Biochemist: Which surface of the target, an NadR/Ttd14 AAA domain-containing protein from Chloroflexota, does this antibody Fv cover?

Structural biologist: Mainly an arginine-rich helix, the strand after it and part of a later helix. All structures and binding outcomes here are computed predictions, not measurements.

Biochemist: Each chain is numbered sequentially.

The target is: MRPRKPVKQAQQEKCPLIAVVGPCAAGKSLLVQALRARGYNAREVAQEHSYVPTMWQRVTHPDLLIYLDVSWQVACRRRPTDAGANWWAELSRRLRHARRHAHLYIHTDGLTPQEVLDRTLDFLKETIP

The starting Fv is: VH: EVQLVQSGAEVKKPGESLKISCKGSGYTFTLYVIGWVRQMPGKGLEWMGDIDPGDSITYYSEKFKVQVTISADKSISTAYLQWSSLKASDTAMYYCAREFVGAFGSFEYWGQGTLVTVSS VL: DIVMTQTPLSLSVTPGQPASISCRSSQSELAMYWDPFAHWYLQKPGQSPQLLIYETSPRLEGVPDRFSGSGSGTDFTLKISRVEAEDVGVYYCMQRLDTTSTFGQGTKVEIK

Structure prediction before any mutation:
Amino acid sequence: MRPRKPVKQAQQEKCPLIAVVGPCAAGKSLLVQALRARGYNAREVAQEHSYVPTMWQRVTHPDLLIYLDVSWQVACRRRPTDAGANWWAELSRRLRHARRHAHLYIHTDGLTPQEVLDRTLDFLKETIP
Amino acid sequence: EVQLVQSGAEVKKPGESLKISCKGSGYTFTLYVIGWVRQMPGKGLEWMGDIDPGDSITYYSEKFKVQVTISADKSISTAYLQWSSLKASDTAMYYCAREFVGAFGSFEYWGQGTLVTVSS
Amino acid sequence: DIVMTQTPLSLSVTPGQPASISCRSSQSELAMYWDPFAHWYLQKPGQSPQLLIYETSPRLEGVPDRFSGSGSGTDFTLKISRVEAEDVGVYYCMQRLDTTSTFGQGTKVEIK
């Protein structure tokens, strides 16, 4: 069972801060752009490039954490690289803490950007009054 | 070729301490989670916990978190499972397993197992 | 922690016939906003477990295509289209959510 993560009540005069993390090629920038266009306070955090496992938390102090995932197999197809299993393992290790604390996790392998957005909006409508 | 080699079988008495080991080779030890899995005689698999050897962050099943300690020594590519005071109910086969890079939380490589027998 | 419930707990199968194993997760409320997966393992008699299917449906390299996985939400299924003698053993589903993992109870598959 996943431990329950606090969903902070936003201050009455502020929107909750939403951090979006995940591997490269998971669609973070597209989601953040779409959320910001709808008035959400969303930020992309480049956790996959940090040796500090908790950077996402220290940098943004977010009320909500959204993790967009992509499988190793799909990432290789979307961006052919010669980075082997060790490179992907290092990226996964950098992201492990954020993945374990996400309030929303979306595995994007078979989803369009619109489907990712729709799931995110459904989550936000139920989580933020 | 990735290998996980566990320490040998143990025969112990209740109340004794024990530390069993799992040595990883053929890969970069600090990049992959090592998990511990218990199998009591004639029973199924039970996930006990895991460790990221790169930063020593460790997670436990609620069932096991006060019963065992999981640790690692990255200088010798070895993970450990230890008890401060064994009980007869700790009699089981114990496996270590390494995370599959293609799927977070799954285990691709497994040690051969360490049989621990605790009896008077 | 979640509970993974497998059915059946035991199967006796004529060689060449199909087999199907179900696994149900007790899932927390967070599972409604988290794409859940099940992984499938086989433990052959006297051996360590081996991974067959990860993230619900993809097969690990070297796993025969007679094994297939499917599922969504809380319900997951492993199918063997034509059971062979080498498929004998105990099959386990497993799910990782957040910081913990849970195995199902296991399903013993035997040949008649």
């Amino acid at each position: 069972m996943r431990p329950r993560k606090p969903v902070k009540q936003a201050q009455q005069e502020k929107c909750p801060l939403i951090a979006v993390v995940g591997p490269c090629a998971a669609g973070k920038s597209l989601l953040v752009q779409a959320l910001r266009a709808r008035g959400y306070n969303a930020r992309e955090v480049a956790q996959e490039h940090s040796y500090v496992p908790t950077m996402w938390q220290r940098v943004t102090h977010p009320d909500l954490l959204i993790y967009l995932d992509v499988s190793w197999q799909v990432a290789c197809r979307r961006r052919p690289t010669d980075a082997g299993a060790n490179w992907w393992a290092e990226l996964s290790r950098r992201l492990r803490h954020a993945r374990r604390h996400a309030h929303l996790y979306i595995h994007t392998d078979g989803l369009t950007p619109q489907e990712v957005l729709d799931r995110t909006l459904d989550f936000l409508k139920e989580t933020i009054p | 070729e990735v290998q996980l080699v566990q320490s040998g079988a143990e025969v112990k008495k209740p109340g004794e301490s024990l530390k069993i080991s799992c040595k990883g080779s053929g890969y970069t030890f600090t990049l992959y989670v090592i998990g511990w899995v218990r199998q009591m005689p004639g029973k199924g698999l039970e996930w006990m916990g895991d460790i990221d050897p790169g930063d020593s962050i460790t997670y436990y099943s609620e069932k096991f978190k006060v019963q065992v300690t999981i640790s690692a020594d990255k200088s010798i590519s070895t993970a450990y499972l230890q008890w401060s005071s064994l009980k007869a109910s700790d009699t089981a086969m114990y496996y270590c397993a390494r995370e599959f890079v293609g799927a977070f939380g799954s285990f691709e490589y497994w040690g051969q197992g360490t049989l621990v027998t605790v009896s008077s | 922690d979640i509970v993974m419930t497998q059915t059946p707990l035991s199967l006796s199968v004529t060689p060449g016939q199909p087999a199907s194993i179900s696994c149900r997760s007790s899932q927390s409320e967070l599972a409604m906003y988290w794409d859940p997966f099940a992984h499938w393992y086989l433990q052959k008699p006297g051996q360590s477990p081996q991974l067959l299917i990860y993230e619900t449906s993809p097969r690990l390299e070297g796993v025969p295509d007679r094994f297939s996985g499917s599922g969504s939400g809380t319900d997951f299924t492993l199918k063997i289209s034509r059971v062979e003698a080498e498929d004998v053993g105990v099959y386990y589903c497993m799910q990782r959510l957040d910081t913990t993992s849970t195995f199902g109870q296991g399903t013993k598959v035997e040949i008649k």

How would binding shift with light D98R?

Structural biologist: It would probably strengthen greatly. The starting Fv has no reliably modelled placement, whereas light R98, in CDR-L3, hydrogen-bonds to the backbone of target H101 and A102. Exposed carbonyls at the helix end plausibly suit arginine better than aspartate. This variant becomes the template, the running best that edits are made on and compared with.

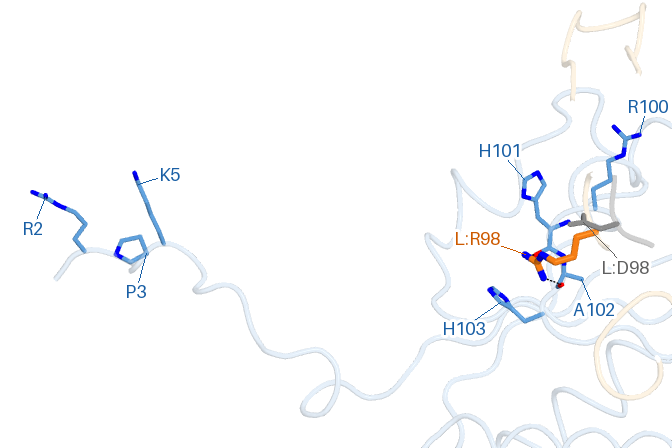
Light D98R near target R100, H101, A102 and H103, with the old side chain gray, the new one orange and target residues blue. Dashes in these pictures mark polar contacts in a single prediction; the text counts only contacts that most of the models share.

Biochemist: Does light T99G leave binding increased, decreased or unchanged?

Structural biologist: About unchanged, in the prediction. Light T99 rests against target R100, while glycine makes a backbone hydrogen bond to it, perhaps an even trade. The template stays.

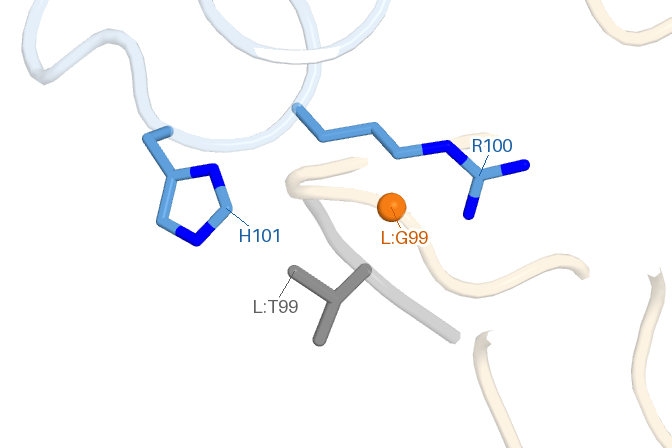
Light T99G beside target R100 and H101.

Biochemist: What about heavy V33A + light P58K? Worth it?

Structural biologist: Probably, yes; a gain is predicted. Heavy 33, in CDR-H1, contacts target R96 with either side chain. In CDR-L2, light K58 grazes target S71, Q73 and D109, where proline has no lasting contact, and heavy L31 picks up target N86. Extra room or lysine's charge might help, but their effects cannot be separated. Both edits join the template.

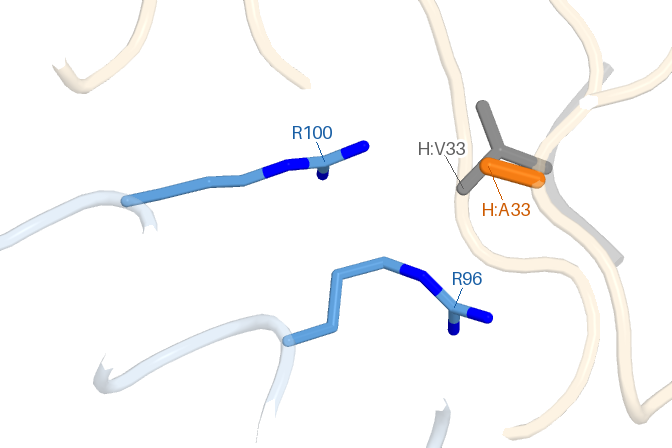
Heavy V33A with target R96 and R100.

Biochemist: True or false: heavy T30D + light W34D strengthens binding.

Structural biologist: False; predicted binding weakens. Heavy 30 loses a faint contact with target R93, while light 34, in CDR-L1, still skims target L104 and Y105. The Fv shifts, gaining CDR-H2 contacts but taking heavy L31 off target N86, A89 and E90. Either aspartate could be responsible, and neither is kept.

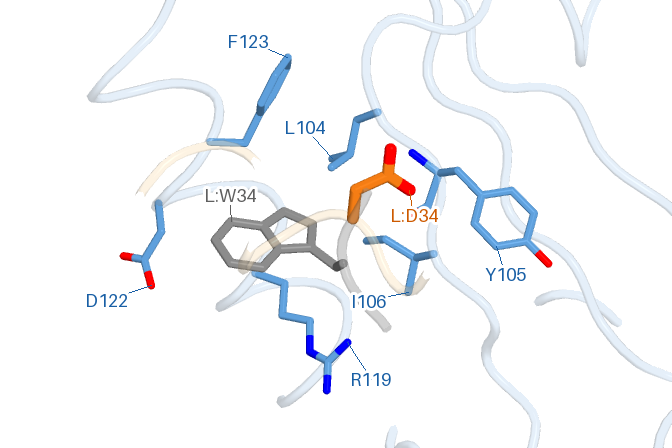
Light W34D near target L104, Y105 and I106.

Biochemist: Is the heavy L31S + light W34F variant going to bind worse?

Structural biologist: Yes, far worse, by prediction. Heavy S31 keeps a backbone hydrogen bond to target R96 but loses leucine's packing against target N86, A89 and E90. Light 34 remains marginal. Heavy V101 also lets go of target W88, and light Y54 of target Q73. Lost packing is a likely cause, though the edits are confounded. Both are dropped.

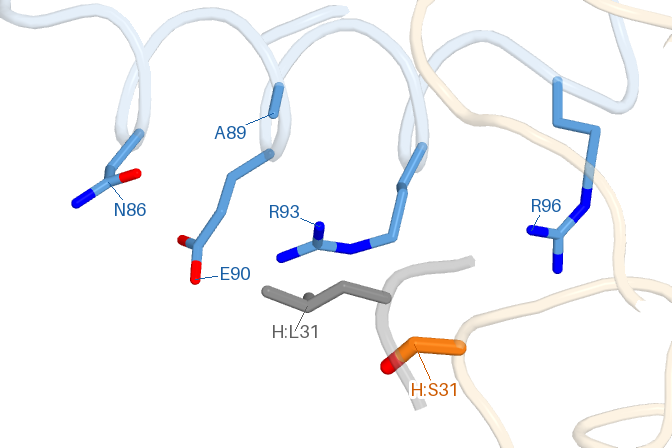
Heavy L31S with target N86, A89, E90 and R96.

Biochemist: Rate heavy Y32W as positive, negative or null for affinity.

Structural biologist: Negative, most likely. Either ring lies against target A89, but neighbouring heavy L31 loses target N86. The larger indole may disturb CDR-H1, although the contacts explain little. Tyrosine stays.

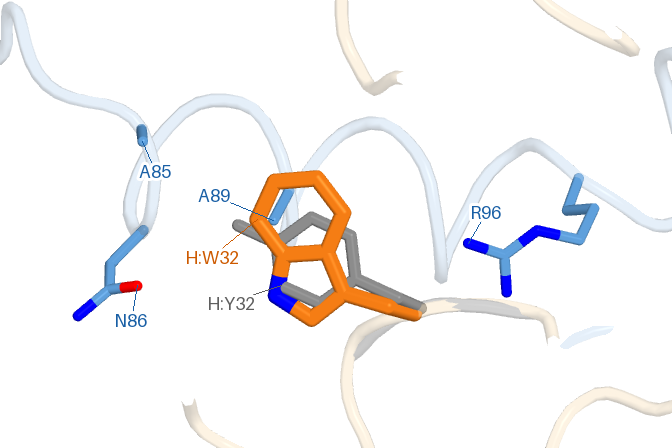
Heavy Y32W beside target N86 and A89.

Biochemist: How would binding respond to heavy G54Q?

Structural biologist: It would likely weaken. Unlike glycine, glutamine at this CDR-H2 position reaches target T54 and H97, but heavy L31 loses target N86 and light R98 loses its bond to target H101. The loop may need glycine's flexibility, and the template keeps it.

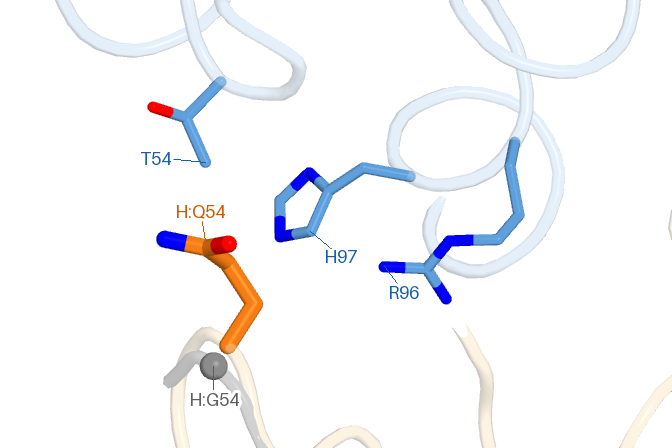
Heavy G54Q near target T54, R96 and H97, with the old binder laid onto the new pose.

Biochemist: How would you classify the effect of heavy V101I?

Structural biologist: Predicted binding is essentially unchanged. Both residues, in CDR-H3, contact target W88 and A89 and make a backbone hydrogen bond to the former. Isoleucine adds target W72 and A85 but gives up S92, and losses elsewhere may offset any gain. Valine stays.

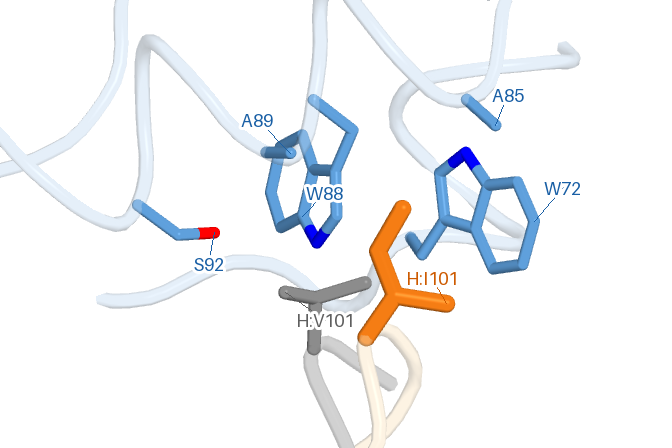
Heavy V101I among target W72, A85, W88, A89 and S92.

Biochemist: Is light R96N worth making?

Structural biologist: Probably, yes; binding is predicted to improve. Light R96 presses against target R100, putting two positive charges together. Asparagine hardly reaches that residue, presumably easing the repulsion. A few contacts elsewhere go, but light D35 gains a backbone bond with target Y105, and light R98 gains bonds to target R100 and H103. This edit enters the template.

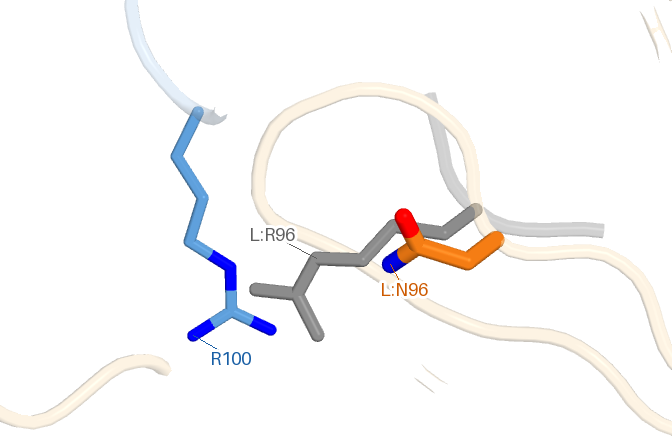
Light R96N beside target R100.

Biochemist: True or false: light D35K strengthens binding.

Structural biologist: False; modelled binding is about the same. Light D35 lies along target Y105, I106 and H107, with hydrogen bonds to that strand and a salt bridge to target R119. Lysine holds none of these, and its neighbours lose contacts too, so the contacts do not explain the tolerance. Aspartate stays.

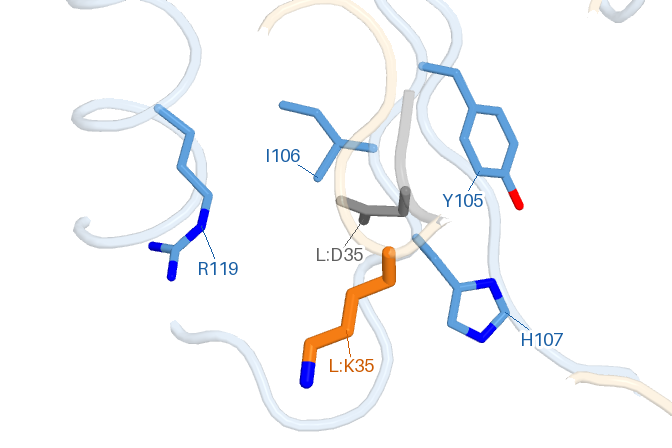
Light D35K with target Y105, I106, H107 and R119.

Biochemist: Will heavy Y32F + heavy D50N bind worse?

Structural biologist: Yes, worse is the expectation. Heavy 32 still meets target A89, but heavy 50, in CDR-H2, trades a salt bridge with target R100 for a glancing contact. Heavy Y59 also loses its hydrogen bond to target H101. The missing charge is the likelier cause, though it is not isolated. Neither edit is kept.

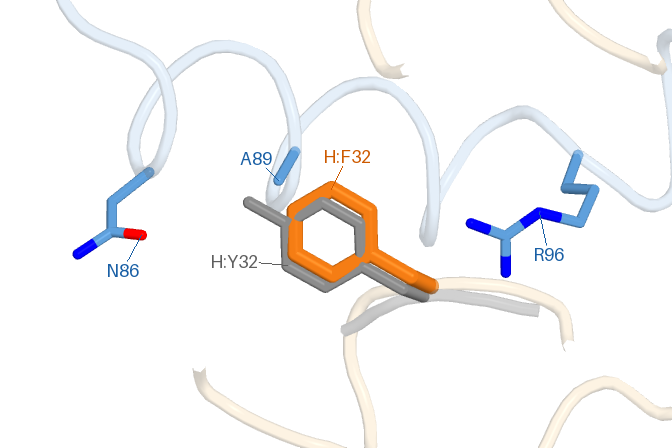
Heavy Y32F near target N86, A89 and R96.

Biochemist: Is heavy L31S + light E29L positive, negative or null for affinity?

Structural biologist: Most likely negative. Heavy S31 retains target A89 and R96 but loses E90. Light 29 makes no stable contact either way, yet light Y33 and D35 lose their backbone pairing with target Y105, so an indirect effect on CDR-L1 is possible. The template stands.

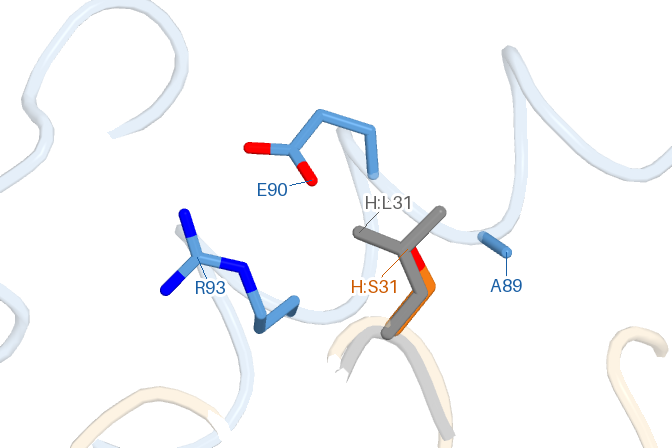
Heavy L31S with target A89, E90 and R93.

Biochemist: How would binding shift with heavy V101Y?

Structural biologist: It would probably not shift. Tyrosine keeps valine's packing with target W88 and A89, adding target A85 and a backbone hydrogen bond to W88. This patch seems to accept bulk without rewarding it, and valine remains.

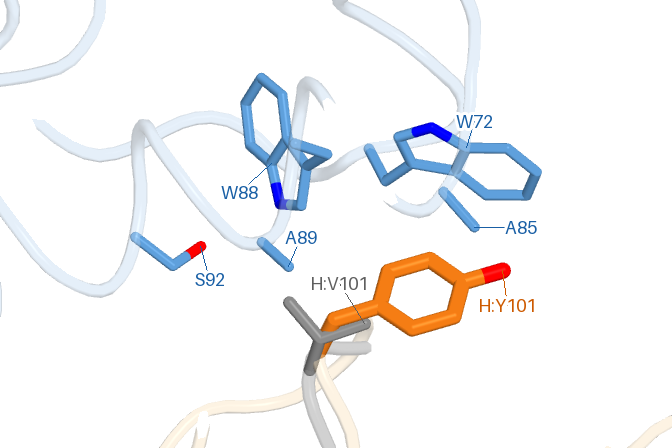
Heavy V101Y among target A85, W88 and A89.

Biochemist: Classify binding with heavy V101I + heavy F104T: increased, decreased or unchanged?

Structural biologist: Roughly unchanged, as computed. Heavy I101 again adds target W72 and A85. Heavy F104 spans target R96, R99 and R100, whereas threonine reaches only R99. Either the ring is dispensable or isoleucine compensates. Neither edit is carried forward.

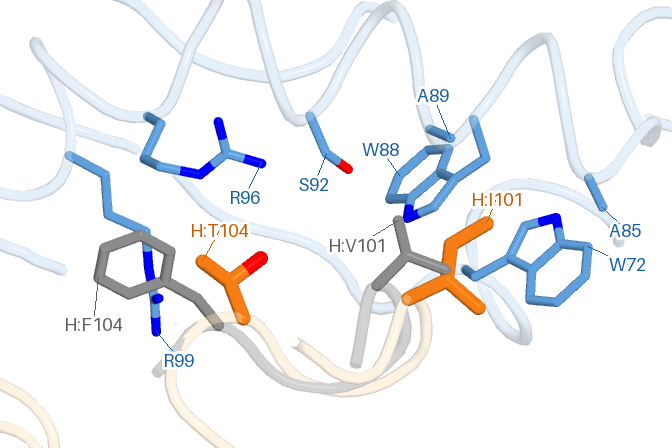
Heavy V101I + heavy F104T with target W72, W88, R96 and R99.

Biochemist: Which design is best overall?

Structural biologist: The one with heavy V33A + light P58K + light R96N + light D98R. Its interface is confidently modelled, and it is predicted to bind far better than the start.

Its sequence is: VH: EVQLVQSGAEVKKPGESLKISCKGSGYTFTLYAIGWVRQMPGKGLEWMGDIDPGDSITYYSEKFKVQVTISADKSISTAYLQWSSLKASDTAMYYCAREFVGAFGSFEYWGQGTLVTVSS VL: DIVMTQTPLSLSVTPGQPASISCRSSQSELAMYWDPFAHWYLQKPGQSPQLLIYETSKRLEGVPDRFSGSGSGTDFTLKISRVEAEDVGVYYCMQNLRTTSTFGQGTKVEIK

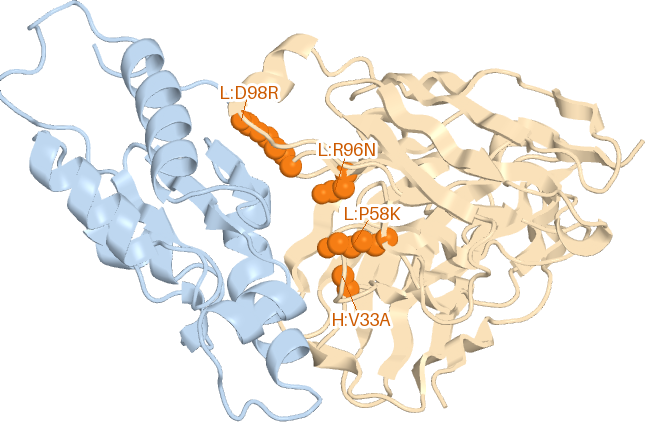
The whole final complex, with the target pale blue, the binder pale orange and side chains that differ from the start as orange spheres.

Biochemist: What does this target want from a binder?

Structural biologist: The predictions favor acids facing its helix arginines: heavy D50 for target R100, and heavy D52 and E99 for target R96, though those last two are never varied. The clearest evidence is in CDR-L3, with arginine at light 98 to bond with the target backbone, and a neutral residue at light 96 to avoid like charge beside target R100.

They also favor tyrosine over tryptophan at heavy 32, glycine over glutamine at heavy 54, and probably leucine at heavy 31, where serine appears only in paired edits. Light Y33 and D35 pair with the target strand, although the D35 contacts seem dispensable. Valine suffices at heavy 101, where extra bulk brings no predicted gain.